Student: The target is a DUF3168 domain-containing protein: MNTAREPFAHDAVLVLDPDGDENAPGGAITVALCGSWTHEPPCPLAPHHTRVHRHGSEVVLRLLFAADPADEPRVRRLVDDVLARGWGDTPEGSRTTWQLIESGPSPVDFAEQDHAQRLTRS

The starting antibody Fv, numbered sequentially along each chain, is: VH: QVQLVQSGGEVKKPGASVKVSCKASGYTLKRDYISWVRQAPGQGLEWMGWILAYNGDTKYAQKVQGRVSMTIDTHTSTANMELRSLRSDDTAVYYCAKASLNLETMYLITPMGVWGQGTTVTVSS VL: DVVMTQSPLSLPVTLGQPASISCRSSQSLLHSDGFNYLSWFQQRPGQSPRRLIYKASYQSSGVPDRFSGSGSGTDFTLKISRVEAEDVGVYYCMQSLQAPYTFGGGTKVEIK

Predicted complex (target, then binder):
Amino acid sequence: MNTAREPFAHDAVLVLDPDGDENAPGGAITVALCGSWTHEPPCPLAPHHTRVHRHGSEVVLRLLFAADPADEPRVRRLVDDVLARGWGDTPEGSRTTWQLIESGPSPVDFAEQDHAQRLTRS
Amino acid sequence: QVQLVQSGGEVKKPGASVKVSCKASGYTLKRDYISWVRQAPGQGLEWMGWILAYNGDTKYAQKVQGRVSMTIDTHTSTANMELRSLRSDDTAVYYCAKASLNLETMYLITPMGVWGQGTTVTVSS
Amino acid sequence: DVVMTQSPLSLPVTLGQPASISCRSSQSLLHSDGFNYLSWFQQRPGQSPRRLIYKASYQSSGVPDRFSGSGSGTDFTLKISRVEAEDVGVYYCMQSLQAPYTFGGGTKVEIK
Repeated sequence: MNTAREPFAHDAVLVLDPDGDENAPGGAITVALCGSWTHEPPCPLAPHHTRVHRHGSEVVLRLLFAADPADEPRVRRLVDDVLARGWGDTPEGSRTTWQLIESGPSPVDFAEQDHAQRLTRS
Repeated sequence: QVQLVQSGGEVKKPGASVKVSCKASGYTLKRDYISWVRQAPGQGLEWMGWILAYNGDTKYAQKVQGRVSMTIDTHTSTANMELRSLRSDDTAVYYCAKASLNLETMYLITPMGVWGQGTTVTVSS
Repeated sequence: DVVMTQSPLSLPVTLGQPASISCRSSQSLLHSDGFNYLSWFQQRPGQSPRRLIYKASYQSSGVPDRFSGSGSGTDFTLKISRVEAEDVGVYYCMQSLQAPYTFGGGTKVEIK
């Protein structure tokens, strides 16, 4: 009923298996928030985008999402729960496992403002 | 399993030095702050300082300034804290704890989210 | 330095009942980014501290839902909705807005 989604950011640090797919955690997030990674764009609960940077087995994941502010805690809980679960499947059915090291809320960065606004209008 | 494993307990005499190590297992210390926190018997937590693994920058609490040195060896993923000129009131459990930094945004993600098991340092005559 | 004051120092509680711990800072912990840089830690007897809450109200992963944080500016509260036996220990607040990071004096939670 509120017309304004707001942008939010969330960071996580993961240790992936050496041969793991660095995109599997983002896929797992999409399944947790939207029900499948073949969902209709945009995700009704929280349009989102994940970005990963891998350094060996270590992955820093940054999630931008747009949500009703009342839903922010729910979105973050779903994200943290699926990351803590420690695995995600690719659409091809292979499994990547990881250990969640840390995760938490982060401010939206200035360089991300245009992208964040696009997510709120999705 | 990612964890911080600290060196074993030590008994020291006043005036000596102690070096406590903190090794990251299953994780490379590159984008982390390592904080050192101590706890005297029956007392609360006291922050001693941090070191940023990325460039070796340090910040020390005033109470230990001049007596403490913190370093990180990134090849072994080991943080070290040396406390010199020990006094009996330096008797404490010494903890290392890591805080994660997103190097792309430079935002601190979490303060002290992973803790070592603690190292007991006893300073007595 | 930012002074952190906790109350009460000792909190005897009955199993299954709520508990509440207060933390006050000598200056606002609200950053211009909209977050309050206040964390809550639990230290069970004989164990290392464990972070429960980050940025005043955000639960760390793996922390039971019965723990919640609230507050803004200078006044913060940790609540345990229904105390369990495993919740015995000392609870600390900590500010991380500016160095030196500073802890409250601790609140010892005990079962009556």

Tutor: Every structure and outcome here is a prediction, with no measured affinity behind it.

Student: In the heavy chain, H:Thr105 rests against target Arg62, H:Tyr107 against target Pro107 and Asp109, and H:Ile109 against target Asp11 and Ser103. Would H:Thr105 to Leu, H:Tyr107 to Asn and H:Ile109 to Leu compromise the binder's hold?

Tutor: Yes, probably severely. The variant has no reliable pose, so its contacts are unknown. Losing an aromatic ring and two beta-branched side chains may spoil the fit of CDR-H3.

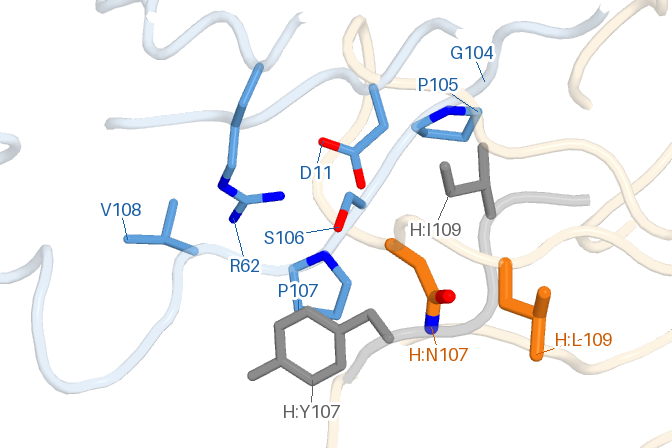
H:Ile109 to Leu and H:Tyr107 to Asn, overlaid on the starting pose near target Asp11 and Pro107, with old side chains gray, new ones orange and target residues blue. These views use one predicted model apiece and draw its polar contacts as dashes; the text counts only contacts that most of the models share.

Student: H:Ser100 hydrogen-bonds to target Glu102, and H:Glu104 forms a salt bridge with target Arg51 and a hydrogen bond with target His53. In the light chain, L:Phe35 covers target Pro105, Ser106 and Pro107. Do H:Ser100 to Gln, H:Glu104 to Asn and L:Phe35 to Tyr give stronger binding than the parent, the best design so far?

Tutor: No, predicted binding weakens greatly, and no clear pose emerges. Neutral Asn cannot keep the salt bridge, though either other replacement could also contribute.

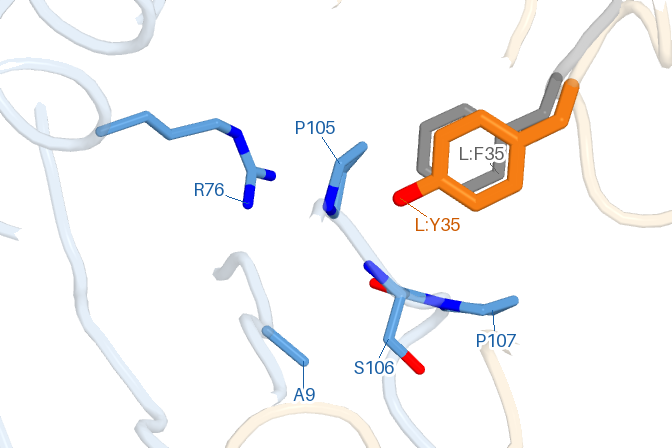
L:Phe35 to Tyr, overlaid on the parent's pose near target Pro105, Ser106 and Pro107.

Student: H:Tyr27 hydrogen-bonds to target Glu58, while L:Ser61 grazes target Ala84 and Leu100. Would H:Tyr27 to Arg, H:Tyr107 to Lys and L:Ser61 to Thr be a gain or a loss?

Tutor: A large predicted loss, with the placement uncertain. Positive charges look suited to target Glu58 and Asp109, but flexible side chains may be poor substitutes for flat rings.

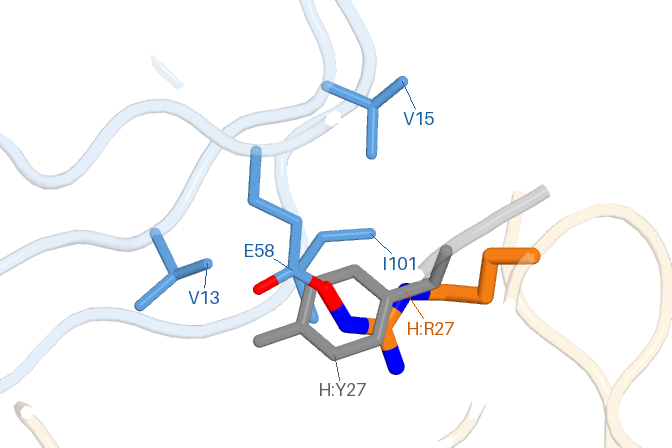
H:Tyr27 to Arg, with target Val13, Val15 and Glu58.

Student: H:Thr28 brushes target Glu58, and L:Asp33 lies against target Pro107. How do H:Thr28 to Val and L:Asp33 to Ser affect the binder?

Tutor: It probably falls far below the parent. There is no dependable pose, and these modest original contacts do not explain so large a drop.

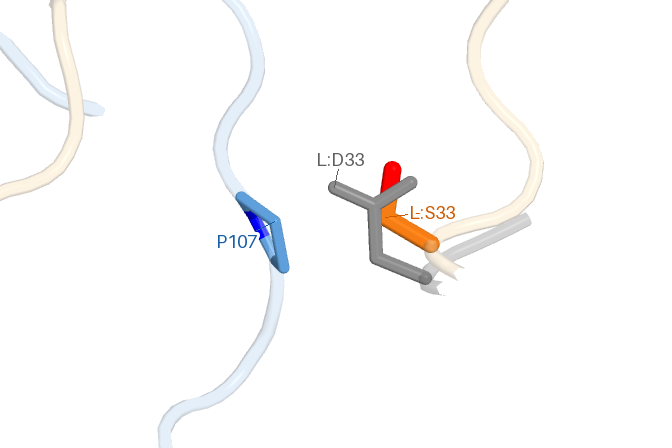
L:Asp33 to Ser, with target Pro107.

Student: H:Arg31 makes a salt bridge to target Glu58, hydrogen-bonds to target His55 and touches target Val60. Would H:Arg31 to Lys, with L:Phe35 to Leu over the target's prolines, loosen the hold?

Tutor: Yes, very much, according to the prediction, which leaves the pose unresolved. Lys keeps the charge but lacks arginine's broad hydrogen-bonding group, and Leu stays hydrophobic but lacks a ring. Shape may matter at either site.

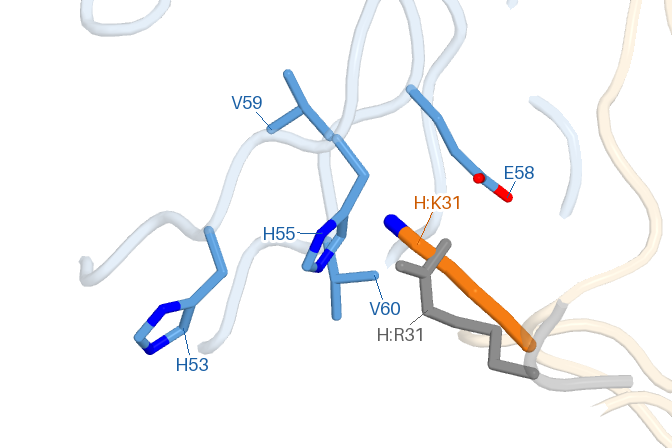
H:Arg31 to Lys, overlaid on the parent's pose near target His55, Glu58 and Val60.

Student: L:Lys55 hydrogen-bonds to the backbone of target Pro105, and H:Ser100 to target Glu102. Do H:Ser100 to Asn and L:Lys55 to Ile strengthen binding?

Tutor: No, computed binding is much weaker, with no settled pose. The Ile side chain cannot donate a hydrogen bond, and Asn may fit poorly where a small hydroxyl serves.

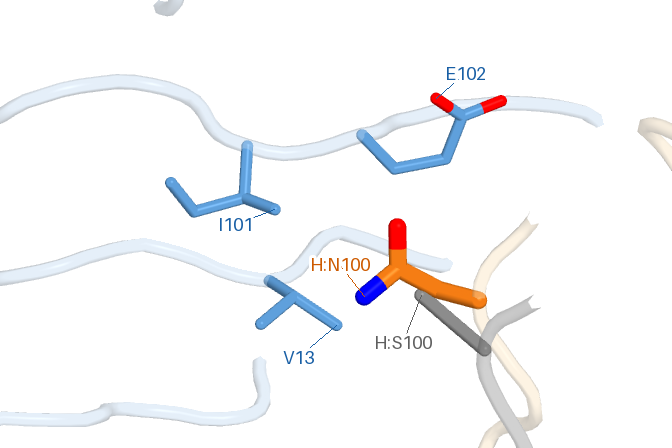
H:Ser100 to Asn, with target Val13, Ile101 and Glu102.

Student: L:Tyr54 and L:Tyr58 both press against target Pro105, and L:Tyr58 also touches target Arg76 and hydrogen-bonds to target Glu72. Would L:Tyr54 to Lys with L:Tyr58 to Asp be a gain or a loss?

Tutor: A heavy loss is expected. No trustworthy pose shows why, but two rings that suit proline disappear, and Asp may repel target Glu72.

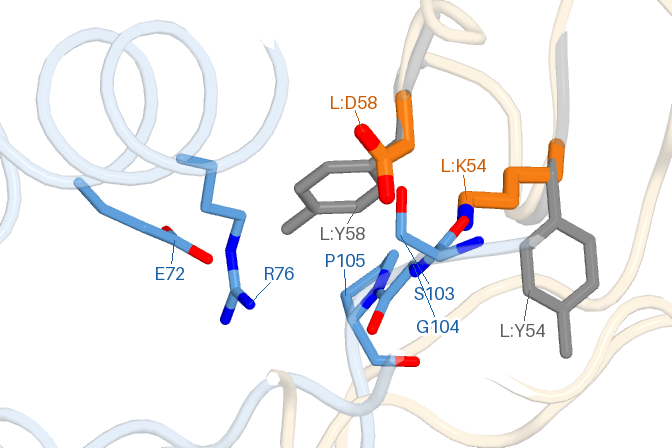
L:Tyr58 to Asp and L:Tyr54 to Lys, overlaid on the parent's pose near target Glu72, Arg76 and Pro105.

Student: H:Glu104 pairs with target Arg51, H:Thr110 hydrogen-bonds to target Glu102, and H:Gly113 has no lasting contact. How does a variant with H:Glu104 to Trp, H:Thr110 to Lys and H:Gly113 to Arg compare?

Tutor: It probably underperforms the parent badly. Its placement is unclear, but it gives up the salt bridge, and three larger side chains may distort CDR-H3.

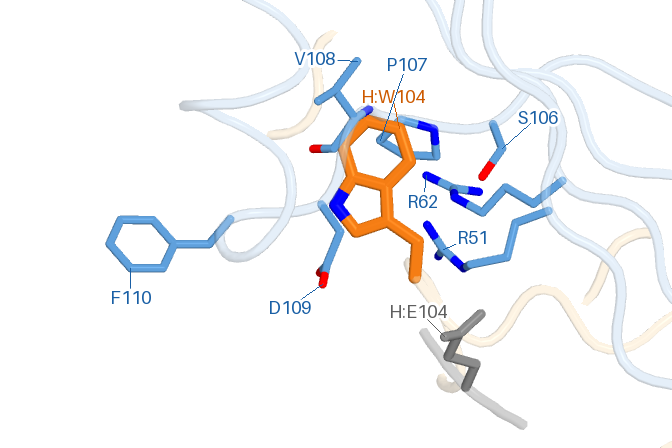
H:Glu104 to Trp, overlaid on the parent's pose near target Arg51 and Arg62.

Student: Would H:Arg31 to Tyr, at the salt bridge with target Glu58, and L:Asp33 to Ile, against target Pro107, compromise the hold?

Tutor: Yes, probably greatly, and the pose is again uncertain. Lost charge may contribute, yet the variant with H:Lys31 also fares poorly, so arginine's shape may count too. Neither variant isolates that position.

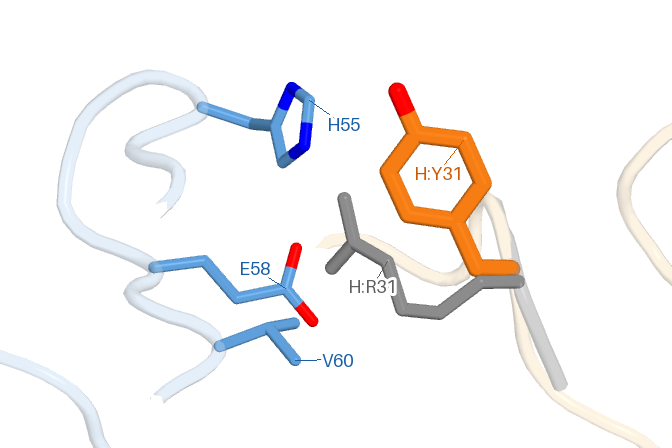
H:Arg31 to Tyr, overlaid on the parent's pose near target His55, Glu58 and Val60.

Student: H:Lys30 has no consistent target contact, and L:Ser61 only skims target Ala84 and Leu100. Do H:Lys30 to Ile and L:Ser61 to Asn bring stronger binding?

Tutor: Yes, stronger binding is predicted, and this variant becomes the parent. L:Asn61 hydrogen-bonds to target Ser103, H:Ile30 still makes no steady contact, and H:Tyr27 loses its hydrogen bond to target Glu58. The amide's longer reach plausibly helps, though an indirect effect of H:Ile30 remains possible.

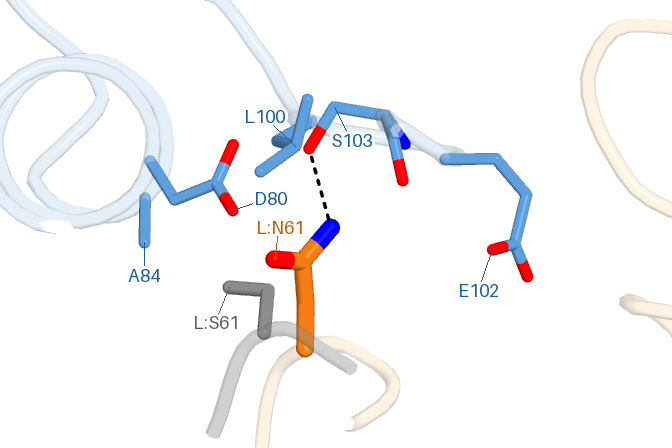
L:Ser61 to Asn, with target Ala84, Leu100 and Ser103.

Student: H:Tyr27 now simply leans on target Glu58, and H:Val114 scarcely reaches target Ile101 and Glu102. Would H:Tyr27 to Phe and H:Val114 to Lys be a gain or a loss?

Tutor: A predicted gain, and both carry forward. H:Phe27 only grazes target Glu58, while H:Lys114 settles against target Ile101. Lysine's long hydrocarbon stem may supply packing, with its charge suiting the nearby target Glu102, but the two replacements cannot be separated.

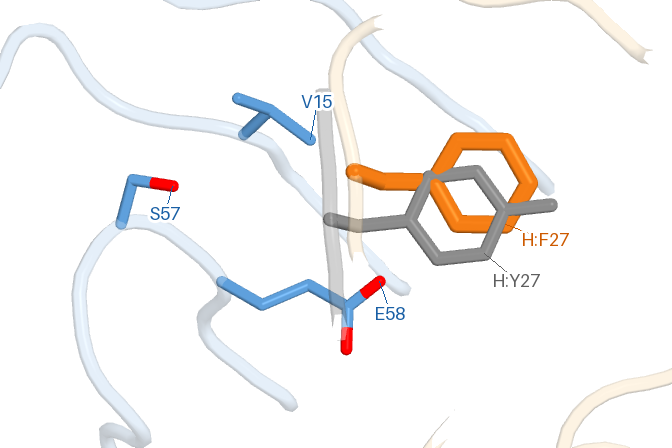
H:Tyr27 to Phe, with target Val15, Ser57 and Glu58.

Student: In this parent, H:Thr105 contacts target Arg62 and Asp109, and L:Phe35 still covers target Pro105 through Pro107. What is the effect of H:Thr105 to Val and L:Phe35 to Ile?

Tutor: The variant probably does far worse, and it has no convincing pose. Val removes a hydroxyl beside charged residues, and Ile removes a flat face from the prolines. Either could be costly.

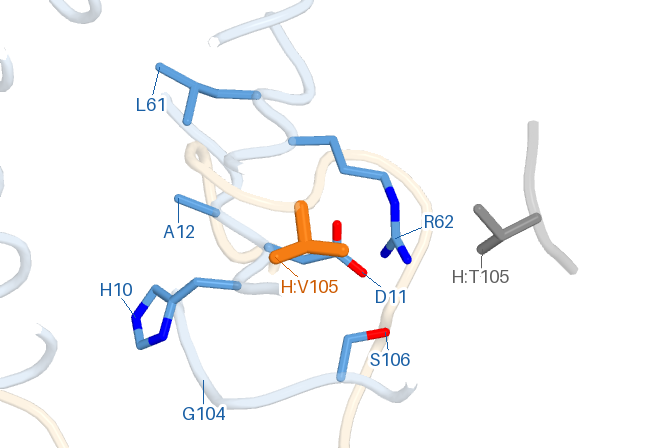
H:Thr105 to Val, overlaid on the parent's pose near target Asp11 and Arg62.

Student: H:Phe27 lightly touches target Glu58, and L:Ala99 has no regular target contact. Would H:Phe27 to Tyr and L:Ala99 to Pro weaken the hold?

Tutor: Yes, that is the prediction. H:Tyr27 regains packing and a hydrogen bond with target Glu58, and L:Pro99 makes no steady contact, but H:Lys98 loses its salt bridge to target Glu102. Proline may shift neighboring loops, costing more than the new bond returns.

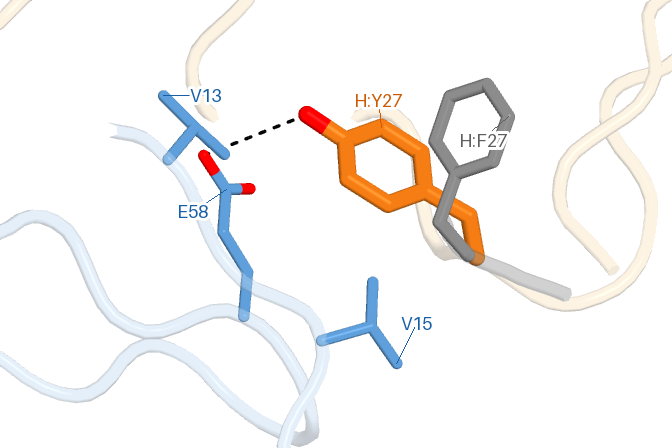
H:Phe27 to Tyr, with target Val13, Val15 and Glu58.

Student: The parent's L:Asn61 now rests on target Leu100, and H:Asp57 has no stable target contact. Do H:Phe27 to Tyr, H:Asp57 to Glu and L:Asn61 to Ser improve binding?

Tutor: No, modelled binding weakens. H:Tyr27 lies against target Glu58, H:Glu57 finds no steady partner, and L:Ser61 merely brushes target Ala84 and Leu100. Shortening L:Asn61 is a plausible cause.

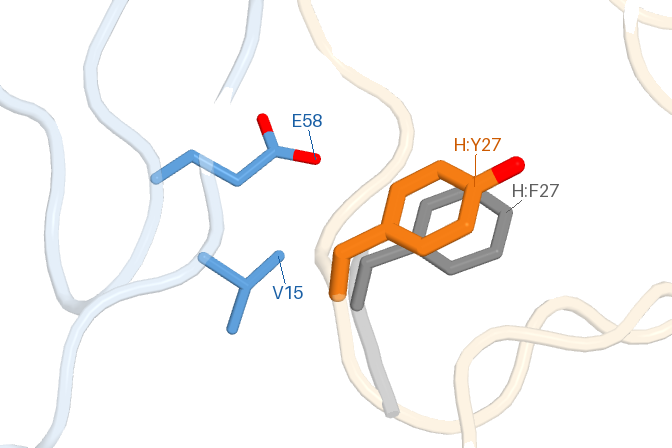
H:Phe27 to Tyr, with target Val15 and Glu58.

Student: H:Thr110 still hydrogen-bonds to target Glu102. Would H:Thr110 to Ser, together with H:Phe27 to Tyr and L:Asn61 to Ser, be a gain or a loss?

Tutor: A large computed loss. H:Ser110 keeps the bond and H:Tyr27 hydrogen-bonds to target Glu58, but L:Ser61 has no lasting contact. That again suggests L:Asn61 is useful, although the contacts do not explain the size of the drop.

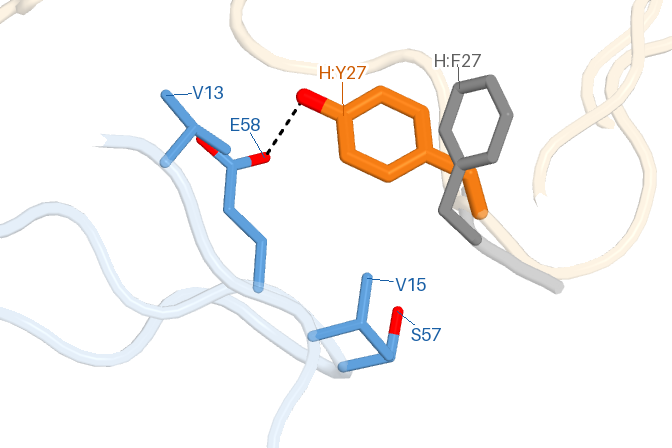
H:Phe27 to Tyr, with target Val13, Val15, Ser57 and Glu58.

Student: H:Pro111 makes no consistent target contact. How does the binder fare with H:Pro111 to Asp, plus H:Phe27 to Tyr beside target Glu58 and H:Thr110 to Ser beside target Glu102?

Tutor: It probably outperforms the parent, and all three replacements are kept. H:Tyr27 rests on target Glu58, H:Ser110 both hydrogen-bonds to and nestles against target Glu102, and H:Asp111 has no steady contact. This differs from the previous variant only in having L:Asn61 and H:Asp111, so one or both likely explain the reversal, with Asp perhaps acting through loop shape.

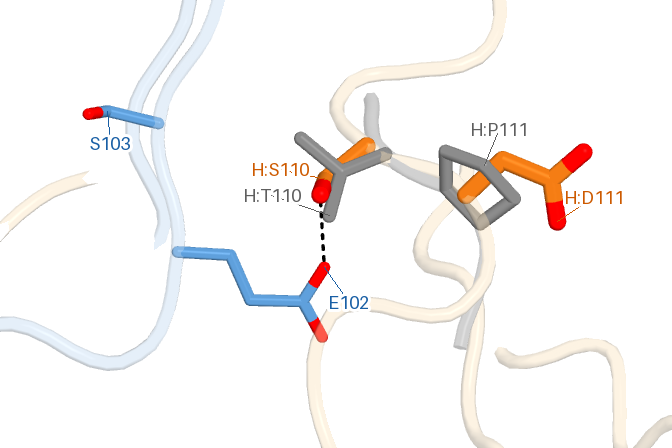
H:Thr110 to Ser and H:Pro111 to Asp, with target Glu102 and Ser103.

Student: Which design is best overall?

Tutor: That one, which is predicted to bind far better than the start. It carries H:Lys30 to Ile, H:Thr110 to Ser, H:Pro111 to Asp, H:Val114 to Lys and L:Ser61 to Asn: VH: QVQLVQSGGEVKKPGASVKVSCKASGYTLIRDYISWVRQAPGQGLEWMGWILAYNGDTKYAQKVQGRVSMTIDTHTSTANMELRSLRSDDTAVYYCAKASLNLETMYLISDMGKWGQGTTVTVSS VL: DVVMTQSPLSLPVTLGQPASISCRSSQSLLHSDGFNYLSWFQQRPGQSPRRLIYKASYQSNGVPDRFSGSGSGTDFTLKISRVEAEDVGVYYCMQSLQAPYTFGGGTKVEIK

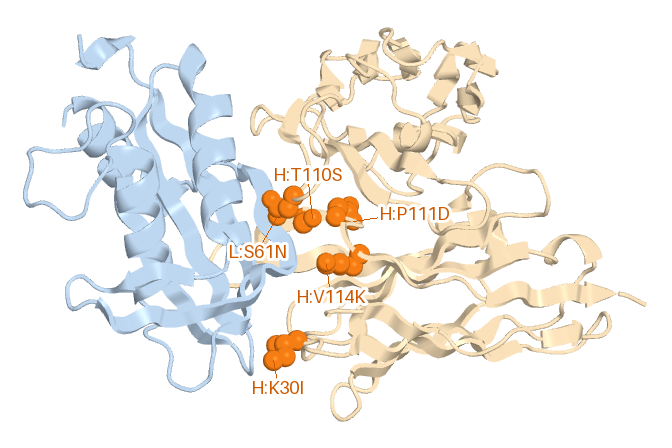
The final complex, with the target pale blue, the binder pale orange and side chains that differ from the start as orange spheres.

Student: What does this target want from a binder?

Tutor: The predictions favor matched partners for its charges: H:Arg31 for target Glu58, H:Glu104 for target Arg51, the amide of H:Asn102 for target Asp11, and H:Lys98 plus the small hydroxyls of H:Ser100 and H:Ser110 for target Glu102.

Around target Pro105 and Pro107, they favor the rings of H:Tyr107, L:Phe35, L:Tyr54 and L:Tyr58, supported by L:Asp33 and the hydrogen bond from L:Lys55. H:Thr105 and H:Ile109 add beta-branched packing on the target's strands. Gains accompany longer side chains at lightly engaged positions, with L:Asn61 reaching target Ser103 and H:Lys114 reaching target Ile101.

Because the replacements come in groups, individual roles remain inferences. Still, the predictions favor building on weak contacts and avoiding broken salt bridges, lost rings or added bulk at the hydroxyls facing target Glu102.